# Mutating a minibinder against an LPD7 domain-containing protein

Our starting design was a 75-residue minibinder, and it sat with its second and third helices, and the loop between them, mainly against one helix of its target, an LPD7 domain-containing protein from Pseudomonadota. Every structure and binding outcome here came from computation, with nothing measured.

The target: MLYSVVAFETLRELDRLRREIRGERQALYADPTNRRLSYREWVERQAAAGDGAAIDQLRGFVYSEKRRTRELVRALANDDADGVIHVDDVDPVARNVADGLYFRVRRDGAVIYRLDDGRDAFIDLGRRIDVLAKGDDASITTALRLAAEKYGGAFELTGSEEFKRRAIDLMVEHRMDVRLRDTEQEALRRAKTAAAAKQLPRQTTRRPSKP

The starting binder: SVTMTKEEAADFLEQLYQETDESDPLLKAVLGLVRDYFLSDDDDDEEDEAEVLNNVVKIYQRYNPAFAGKKYRIR

Predicted complex (target, then binder):
Amino acid sequence: MLYSVVAFETLRELDRLRREIRGERQALYADPTNRRLSYREWVERQAAAGDGAAIDQLRGFVYSEKRRTRELVRALANDDADGVIHVDDVDPVARNVADGLYFRVRRDGAVIYRLDDGRDAFIDLGRRIDVLAKGDDASITTALRLAAEKYGGAFELTGSEEFKRRAIDLMVEHRMDVRLRDTEQEALRRAKTAAAAKQLPRQTTRRPSKP
Amino acid sequence: SVTMTKEEAADFLEQLYQETDESDPLLKAVLGLVRDYFLSDDDDDEEDEAEVLNNVVKIYQRYNPAFAGKKYRIR
Repeated sequence: MLYSVVAFETLRELDRLRREIRGERQALYADPTNRRLSYREWVERQAAAGDGAAIDQLRGFVYSEKRRTRELVRALANDDADGVIHVDDVDPVARNVADGLYFRVRRDGAVIYRLDDGRDAFIDLGRRIDVLAKGDDASITTALRLAAEKYGGAFELTGSEEFKRRAIDLMVEHRMDVRLRDTEQEALRRAKTAAAAKQLPRQTTRRPSKP
Repeated sequence: SVTMTKEEAADFLEQLYQETDESDPLLKAVLGLVRDYFLSDDDDDEEDEAEVLNNVVKIYQRYNPAFAGKKYRIR
């Protein structure tokens, strides 16, 4: 049986506990090996609220640089997952979770998004965003917009040829300002962009009459 | 299969890195990351290290279909 002491505390008792925790954190910071342990619970709470810097820090606590490399390379070698990959050396600017999206943050720093209706749409793994709702254009479009913002408009598509074709069609339809790192994917995107421009009506709206 | 030390794996990846054209910046970045992985003083499990090497070779073969890759192990 779990008891929550905080649920029964006066403001005075909560203040005492906060001072004790702060004192213990200061002592732990005196030893460099202890600094990461003293922040973990606080970081987890900030990440659960959607703070982008806290999410990035949580990923840093859980994964060593070697584990991050191993997981990235495994993801890049796996052609079967529909999604988007970012491999540039510079991490994108940390962003808070966008307004109007439902999300949850796992302990490993993965962010699972839902658009509406309660089904998982896509998952942000850091350097990779995987699309879970594969037949849903809104899920794909939102994932691509998130990738464009996080990755500075430059990324690579992975997965089935059907997914890649549909993702490129949605990029063109929504006029996204993106470049694909794979030369074959980028050539297709440019070709479809040019074809869409030729199909635009030649007419502009007539100049209104000025009485 | 081919067994390599960590230092031999790093040297192998450095060679592939130097042979990779600058017009393929994604492949060069991945090769550099994995080279640095093997140069790190921190050790992973030998099976995890072998997985990393085999995966980067798989990525390299995607860009270089004529490359005769092998199964690699780390010792």

The target helix offered a positive stretch, Lys66, Arg70 and Arg74, which met acidic binder residues. Further along, the target's nonpolar Val73, Leu76 and Ala77 lay against the binder's third helix. Each design was made from the best one so far, which I'll call the parent.

## Val30→Trp/Tyr37→Asp

We begin in the binder's second helix, where Val30 grazed target Leu76, while Tyr37 lay against target Lys66 and Thr69 and made a backbone hydrogen bond to that lysine. Next to the parent, this design was predicted to bind worse. It could not be placed reliably, so no contacts explained the loss.

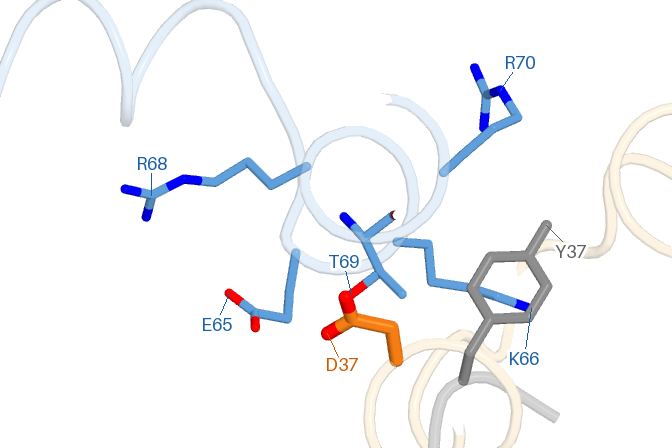
Tyr37→Asp near target Lys66 and Thr69, with the old side chain gray, the new one orange and target residues blue. In every panel, a dashed line is a polar contact in that particular model; the text goes by what most predictions agree on, which may be fewer bonds.

## Tyr37→Trp/Val52→Tyr

Here Tyr37, beside target Lys66, changed along with third-helix Val52, which rested on target Arg70. With these mutations, predicted binding went down. No convincing pose emerged; the added bulk may have been hard to accommodate.

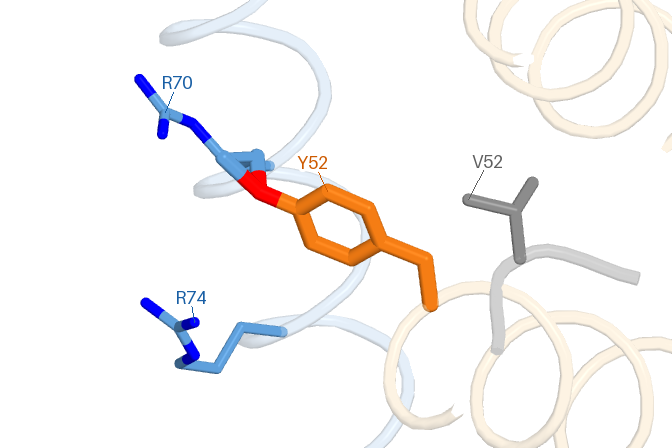
Val52→Tyr beside target Arg70 and Arg74.

## Tyr37→His/Glu51→Ala

This design gave position 37 a smaller ring and removed third-helix Glu51, the salt-bridge partner of target Arg74. It was predicted to preserve the parent's affinity. Histidine kept the tyrosine's contacts, while alanine made no lasting ones. New contacts elsewhere, including binder Leu26 against target Glu156 and Asp182, may have offset the missing bridge. The parent stayed.

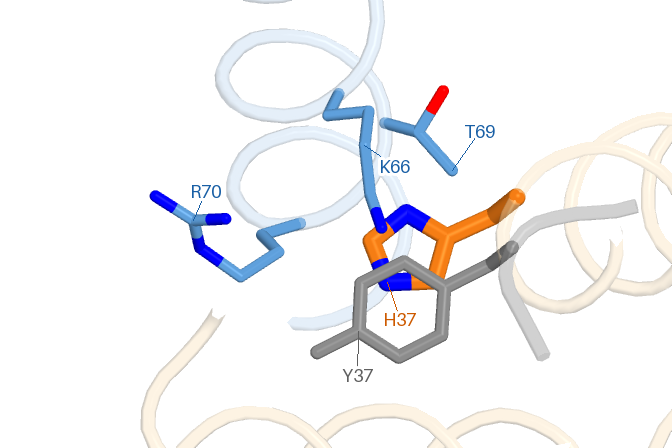
Tyr37→His with target Lys66, Thr69 and Arg70.

## Asp42→Lys/Glu51→Trp

The binder's loop residue Asp42 hydrogen-bonded through its backbone to target Lys66, and Glu51 paired with target Arg74. Computed binding trailed the parent's. The pose was uncertain, but removing two acids and adding a lysine plausibly suited this positive surface poorly.

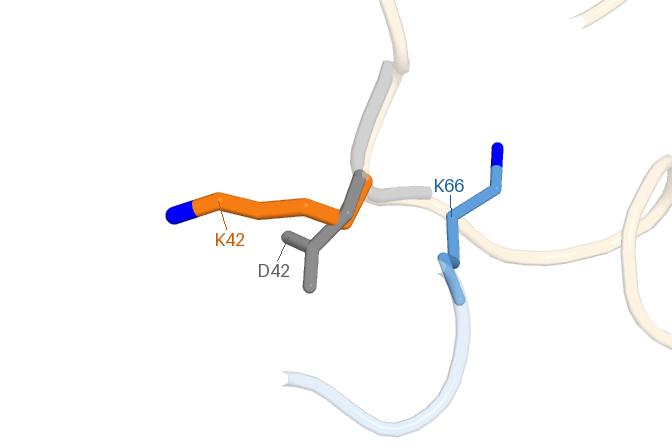
Asp42→Lys near target Lys66.

## Asn55→Thr/Arg62→Ser

On the third helix, Asn55 touched target Val73 and Ala77. Arg62 hydrogen-bonded to the target backbone at Leu76 and Ala77 and paired with Asp79. The mutations yielded a binder expected to grip less firmly than the parent. No dependable pose resulted, though serine was probably too short to replace arginine's links.

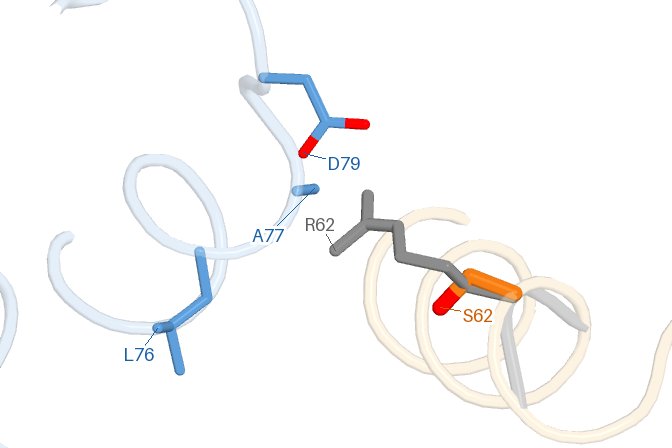
Arg62→Ser with target Leu76, Ala77 and Asp79.

## Glu51→Arg/Ile59→Leu

On the same helix, Glu51 faced target Arg74, and Ile59 nestled against target Leu76 and Ala77. This design bound worse than the parent in the prediction. Its placement was unresolved. Repulsion between arginines was one possible cause, but the leucine's effect could not be separated out.

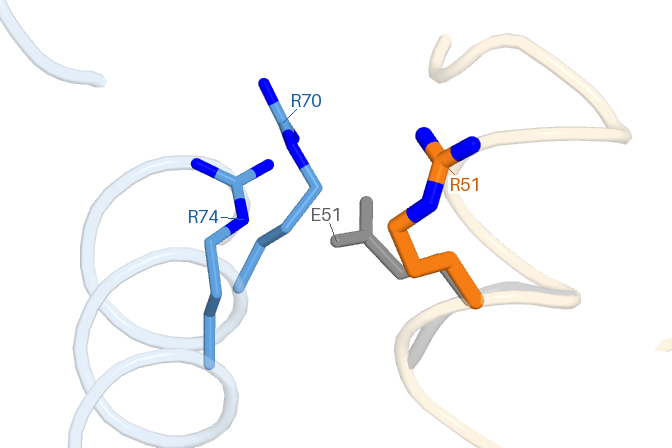
Glu51→Arg near target Arg70 and Arg74.

## Val30→Ile/Leu33→Ala

Back on the second helix, Val30 only brushed target Leu76, as Leu33 did target Thr69 and Leu72. With both replaced, predicted binding went up, and this design became the parent. Ile30 now pressed against Leu76, and binder Ile59 reached target Val73, although binder Glu49 lost its bridge to Lys66. Enlarging one side chain while trimming its neighbor may have improved the nonpolar fit.

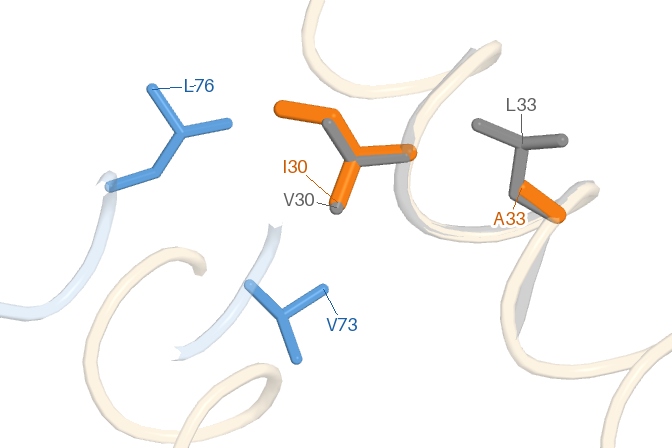
Val30→Ile/Leu33→Ala with target Val73 and Leu76.

## Tyr37→Trp/Ser40→Thr

Binder Tyr37 and loop residue Ser40 both leaned on target Lys66. These mutations were predicted to maintain affinity, and were not kept. Both replacements held that contact, and tryptophan added a hydrogen bond to the lysine's backbone. So tryptophan could fit, casting suspicion on Val52→Tyr earlier, albeit in a different parent.

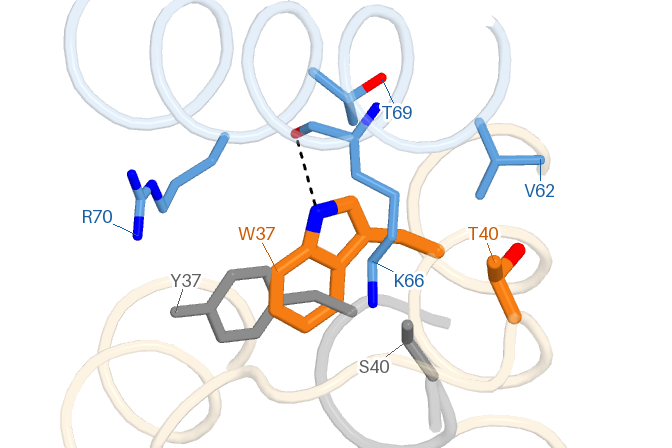
Tyr37→Trp/Ser40→Thr with target Val62, Lys66, Thr69 and Arg70.

## Asp42→Thr/Asn55→Ser

In this parent, Asp42 touched target Val62 and Lys66, while Asn55 still covered target Val73 and Ala77. Modelled binding fell short of the parent's. Without a trustworthy pose, the lost charge and the shorter side chain at 55 both remained possible causes.

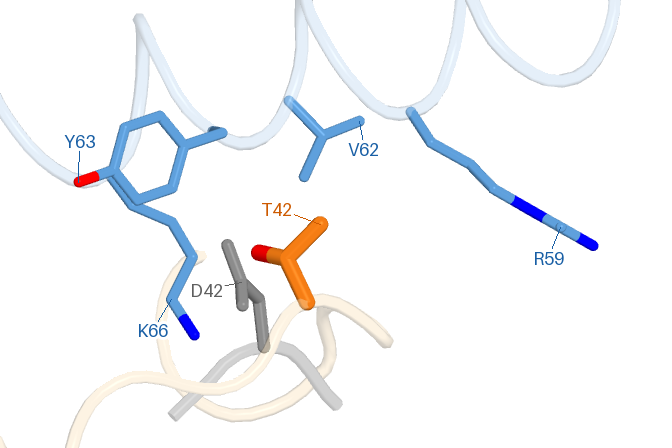
Asp42→Thr near target Val62, Tyr63 and Lys66.

## Leu26→Glu/Tyr37→Ile

Near opposite ends of the second helix, Leu26 touched target Val87 and Tyr37 touched target Lys66 and Thr69. The resulting binder was predicted to grip far more firmly, and became the parent.

The pose shifted. Glu26 formed a salt bridge with target Arg127 and a hydrogen bond with target Tyr63, while Ile37 kept the packing without the hydrogen bond. Binder Asp24 also paired with Arg127, and Ile30 left target Leu76. An acid able to engage both arginine and tyrosine may have anchored the new arrangement, though neither mutation was tested alone.

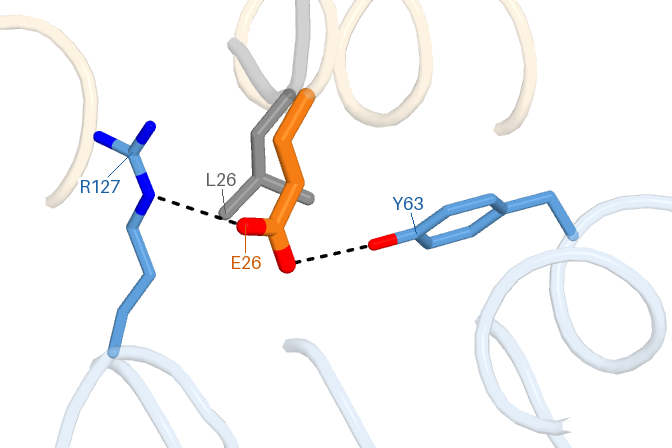
Leu26→Glu with target Tyr63 and Arg127.

## Asp24→Asn/Pro25→Lys

Binder Asp24, in a loop, paired with target Arg127 but sat near the target's similarly charged Asp91, which second-helix Pro25 skimmed. Next to the parent, this design was predicted to bind better, and it was carried forward.

Asn24 hydrogen-bonded to target Arg127 and the backbone of Asp89. The backbones of binder Ser23, Lys25 and Glu26 all bonded to Asp91. Why might that be? Asparagine removes a repelling charge, and replacing proline frees a backbone NH; either could have helped.

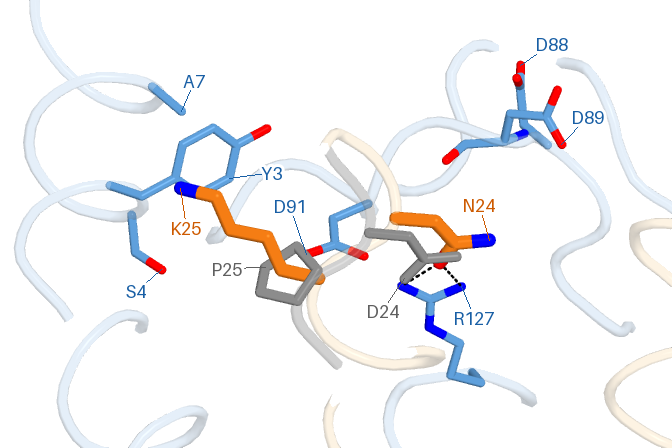
Asp24→Asn/Pro25→Lys with target Asp89, Asp91 and Arg127.

## Ser23→Gly/Ile59→Val

The binder's loop residue Ser23 contacted target Asp89, Val90 and Asp91, while Ile59 spanned target Val73, Leu76 and Ala77. Shortening both was predicted to reduce affinity. Gly23 kept only the backbone bond to Asp91, and Val59 no longer reached Val73, so lost packing was a plausible cause.

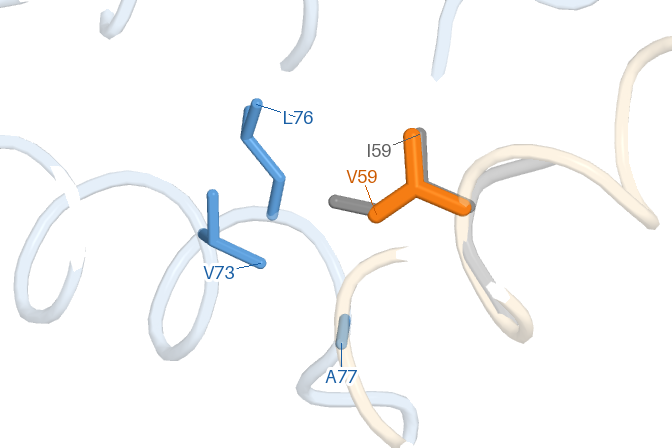
Ile59→Val with target Val73, Leu76 and Ala77.

## Asn24→Glu/Glu26→Phe

Binder Asn24 held target Asp89 and Arg127, and Glu26 now bridged target Arg59 and Arg127. Computed binding lagged far behind the parent's. The binder moved: Glu24 had no stable partner, Phe26 lay on target Leu76, Val87 and Arg127, and the backbone bonds to Asp91 disappeared. Nonpolar packing apparently could not replace the polar network.

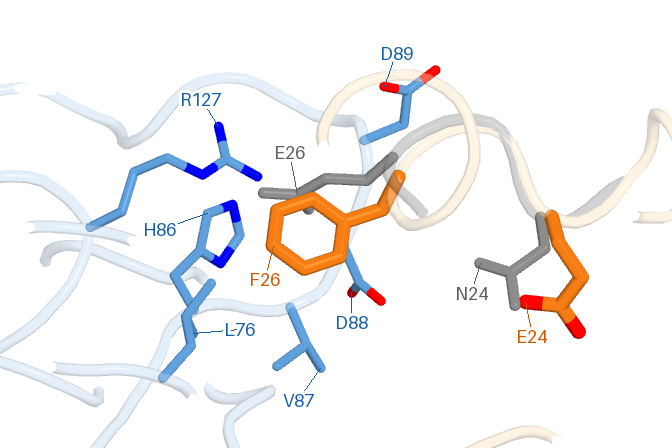
Asn24→Glu/Glu26→Phe with target Leu76, Val87, Asp89 and Arg127.

## Ser23→Gly/Lys58→His

Here Ser23, against the target's Asp89–Asp91 loop, changed with third-helix Lys58, which touched target Ala77. Predicted binding stayed put, and so did the parent. Gly23 retained its backbone bond, and His58 added a hydrogen bond to target Asp79. That pointed toward Ile59→Val as the earlier liability, unless histidine was masking a cost of glycine.

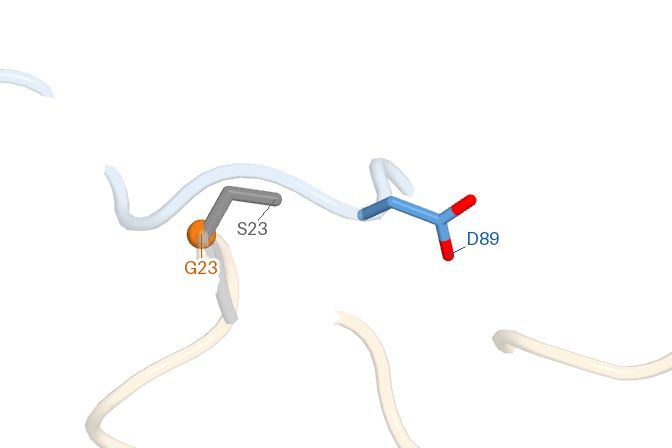
Ser23→Gly beside target Asp89.

## Val56→Ala/Lys58→His

In the third helix, Val56 scarcely met target Val73, and Lys58 rested on target Ala77. This pair yielded a binder expected to grip just as firmly as the parent, which was retained. Ala56 remained peripheral and His58 again reached target Asp79, suggesting some latitude at both positions.

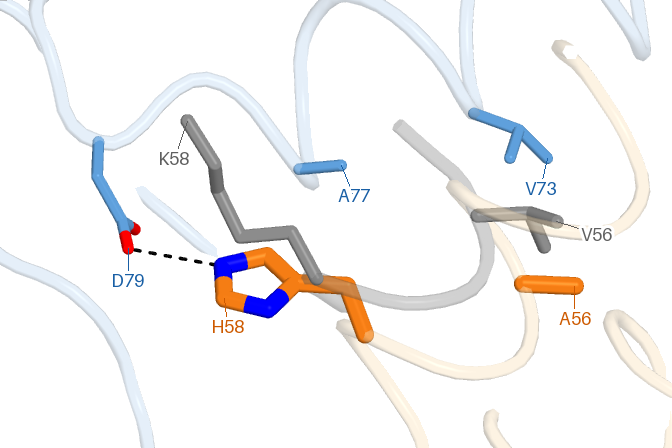
Val56→Ala/Lys58→His with target Val73, Ala77 and Asp79.

## Asn24→Asp/Ile37→Tyr

This design restored two starting residues where Asn24 bonded to target Asp89 and Arg127, and Ile37 touched target Lys66, Thr69 and Arg70. It was predicted to bind far worse than the parent. Asp24 regained the Arg127 bridge but lost Asp89 and sat near Asp91, while Tyr37 touched only Lys66. Repulsion and reduced packing may both have contributed.

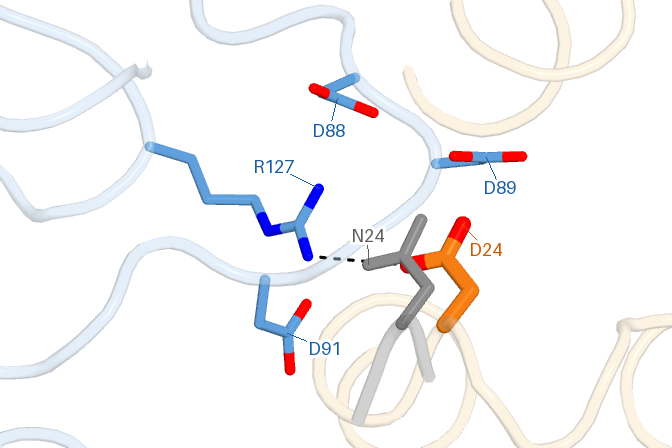
Asn24→Asp with target Asp88, Asp89, Asp91 and Arg127.

## Glu26→Asn/Ile59→Val

Binder Glu26 linked target Arg59, Tyr63 and Arg127, while binder Ile59 covered the nonpolar patch. With these mutations, predicted binding dropped sharply. In a shifted pose, Asn26 met target Phe8, Arg12, Asp88 and Arg127, Val59 lost target Val73, and backbone pairing with the target loop came apart. Losing the acid probably mattered, since the other Val59 design suffered less.

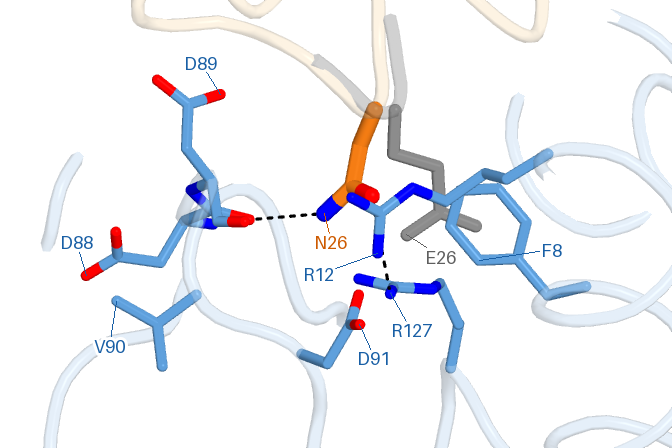
Glu26→Asn with target Phe8, Arg12, Asp88 and Arg127.

## What this target wants

The best design came from the Asp24→Asn/Pro25→Lys step and also carried Leu26→Glu/Val30→Ile/Leu33→Ala/Tyr37→Ile. It was predicted to bind far better than the start, with a confidently modelled interface.

Its sequence: SVTMTKEEAADFLEQLYQETDESNKELKAILGAVRDIFLSDDDDDEEDEAEVLNNVVKIYQRYNPAFAGKKYRIR

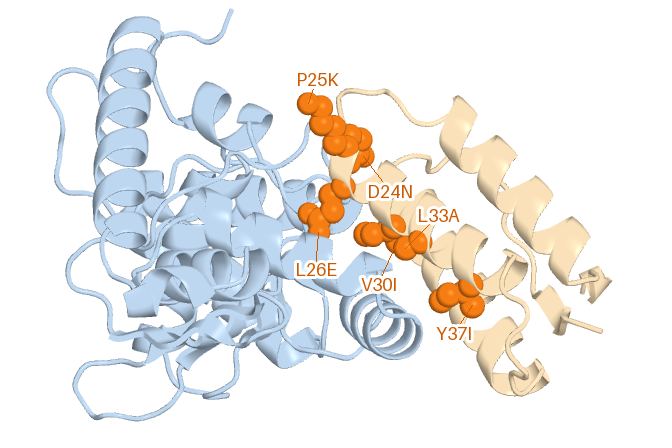
The final complex, with the target pale blue, the binder pale orange and side chains changed from the start as orange spheres.

So what should you take away? At the target's loops, the predictions favored glutamate at binder position 26, facing target Arg127 and the nearby helical Arg59 and Tyr63. They also favored a neutral hydrogen-bonding residue at 24, and backbone groups free to meet target Asp89 and Asp91.

Along the target helix, they favored aliphatic side chains: binder Ile30 and Ala33 on target Tyr63, Ile37 by target Thr69, and Val52 and Ile59, alongside Asn55, around target Val73. Binder acids at 42, 44 and 51 matched the positive stretch. Binder Arg62 held target Asp79, and the binder's own Tyr63 lay against target His86 through Asp88.

The predictions disfavored an acid at 24, a neutral residue at 26, positive charges at 42 or 51, and shorter side chains at 55, 59 or 62. Because the mutations came in pairs, each of those preferences remains an inference.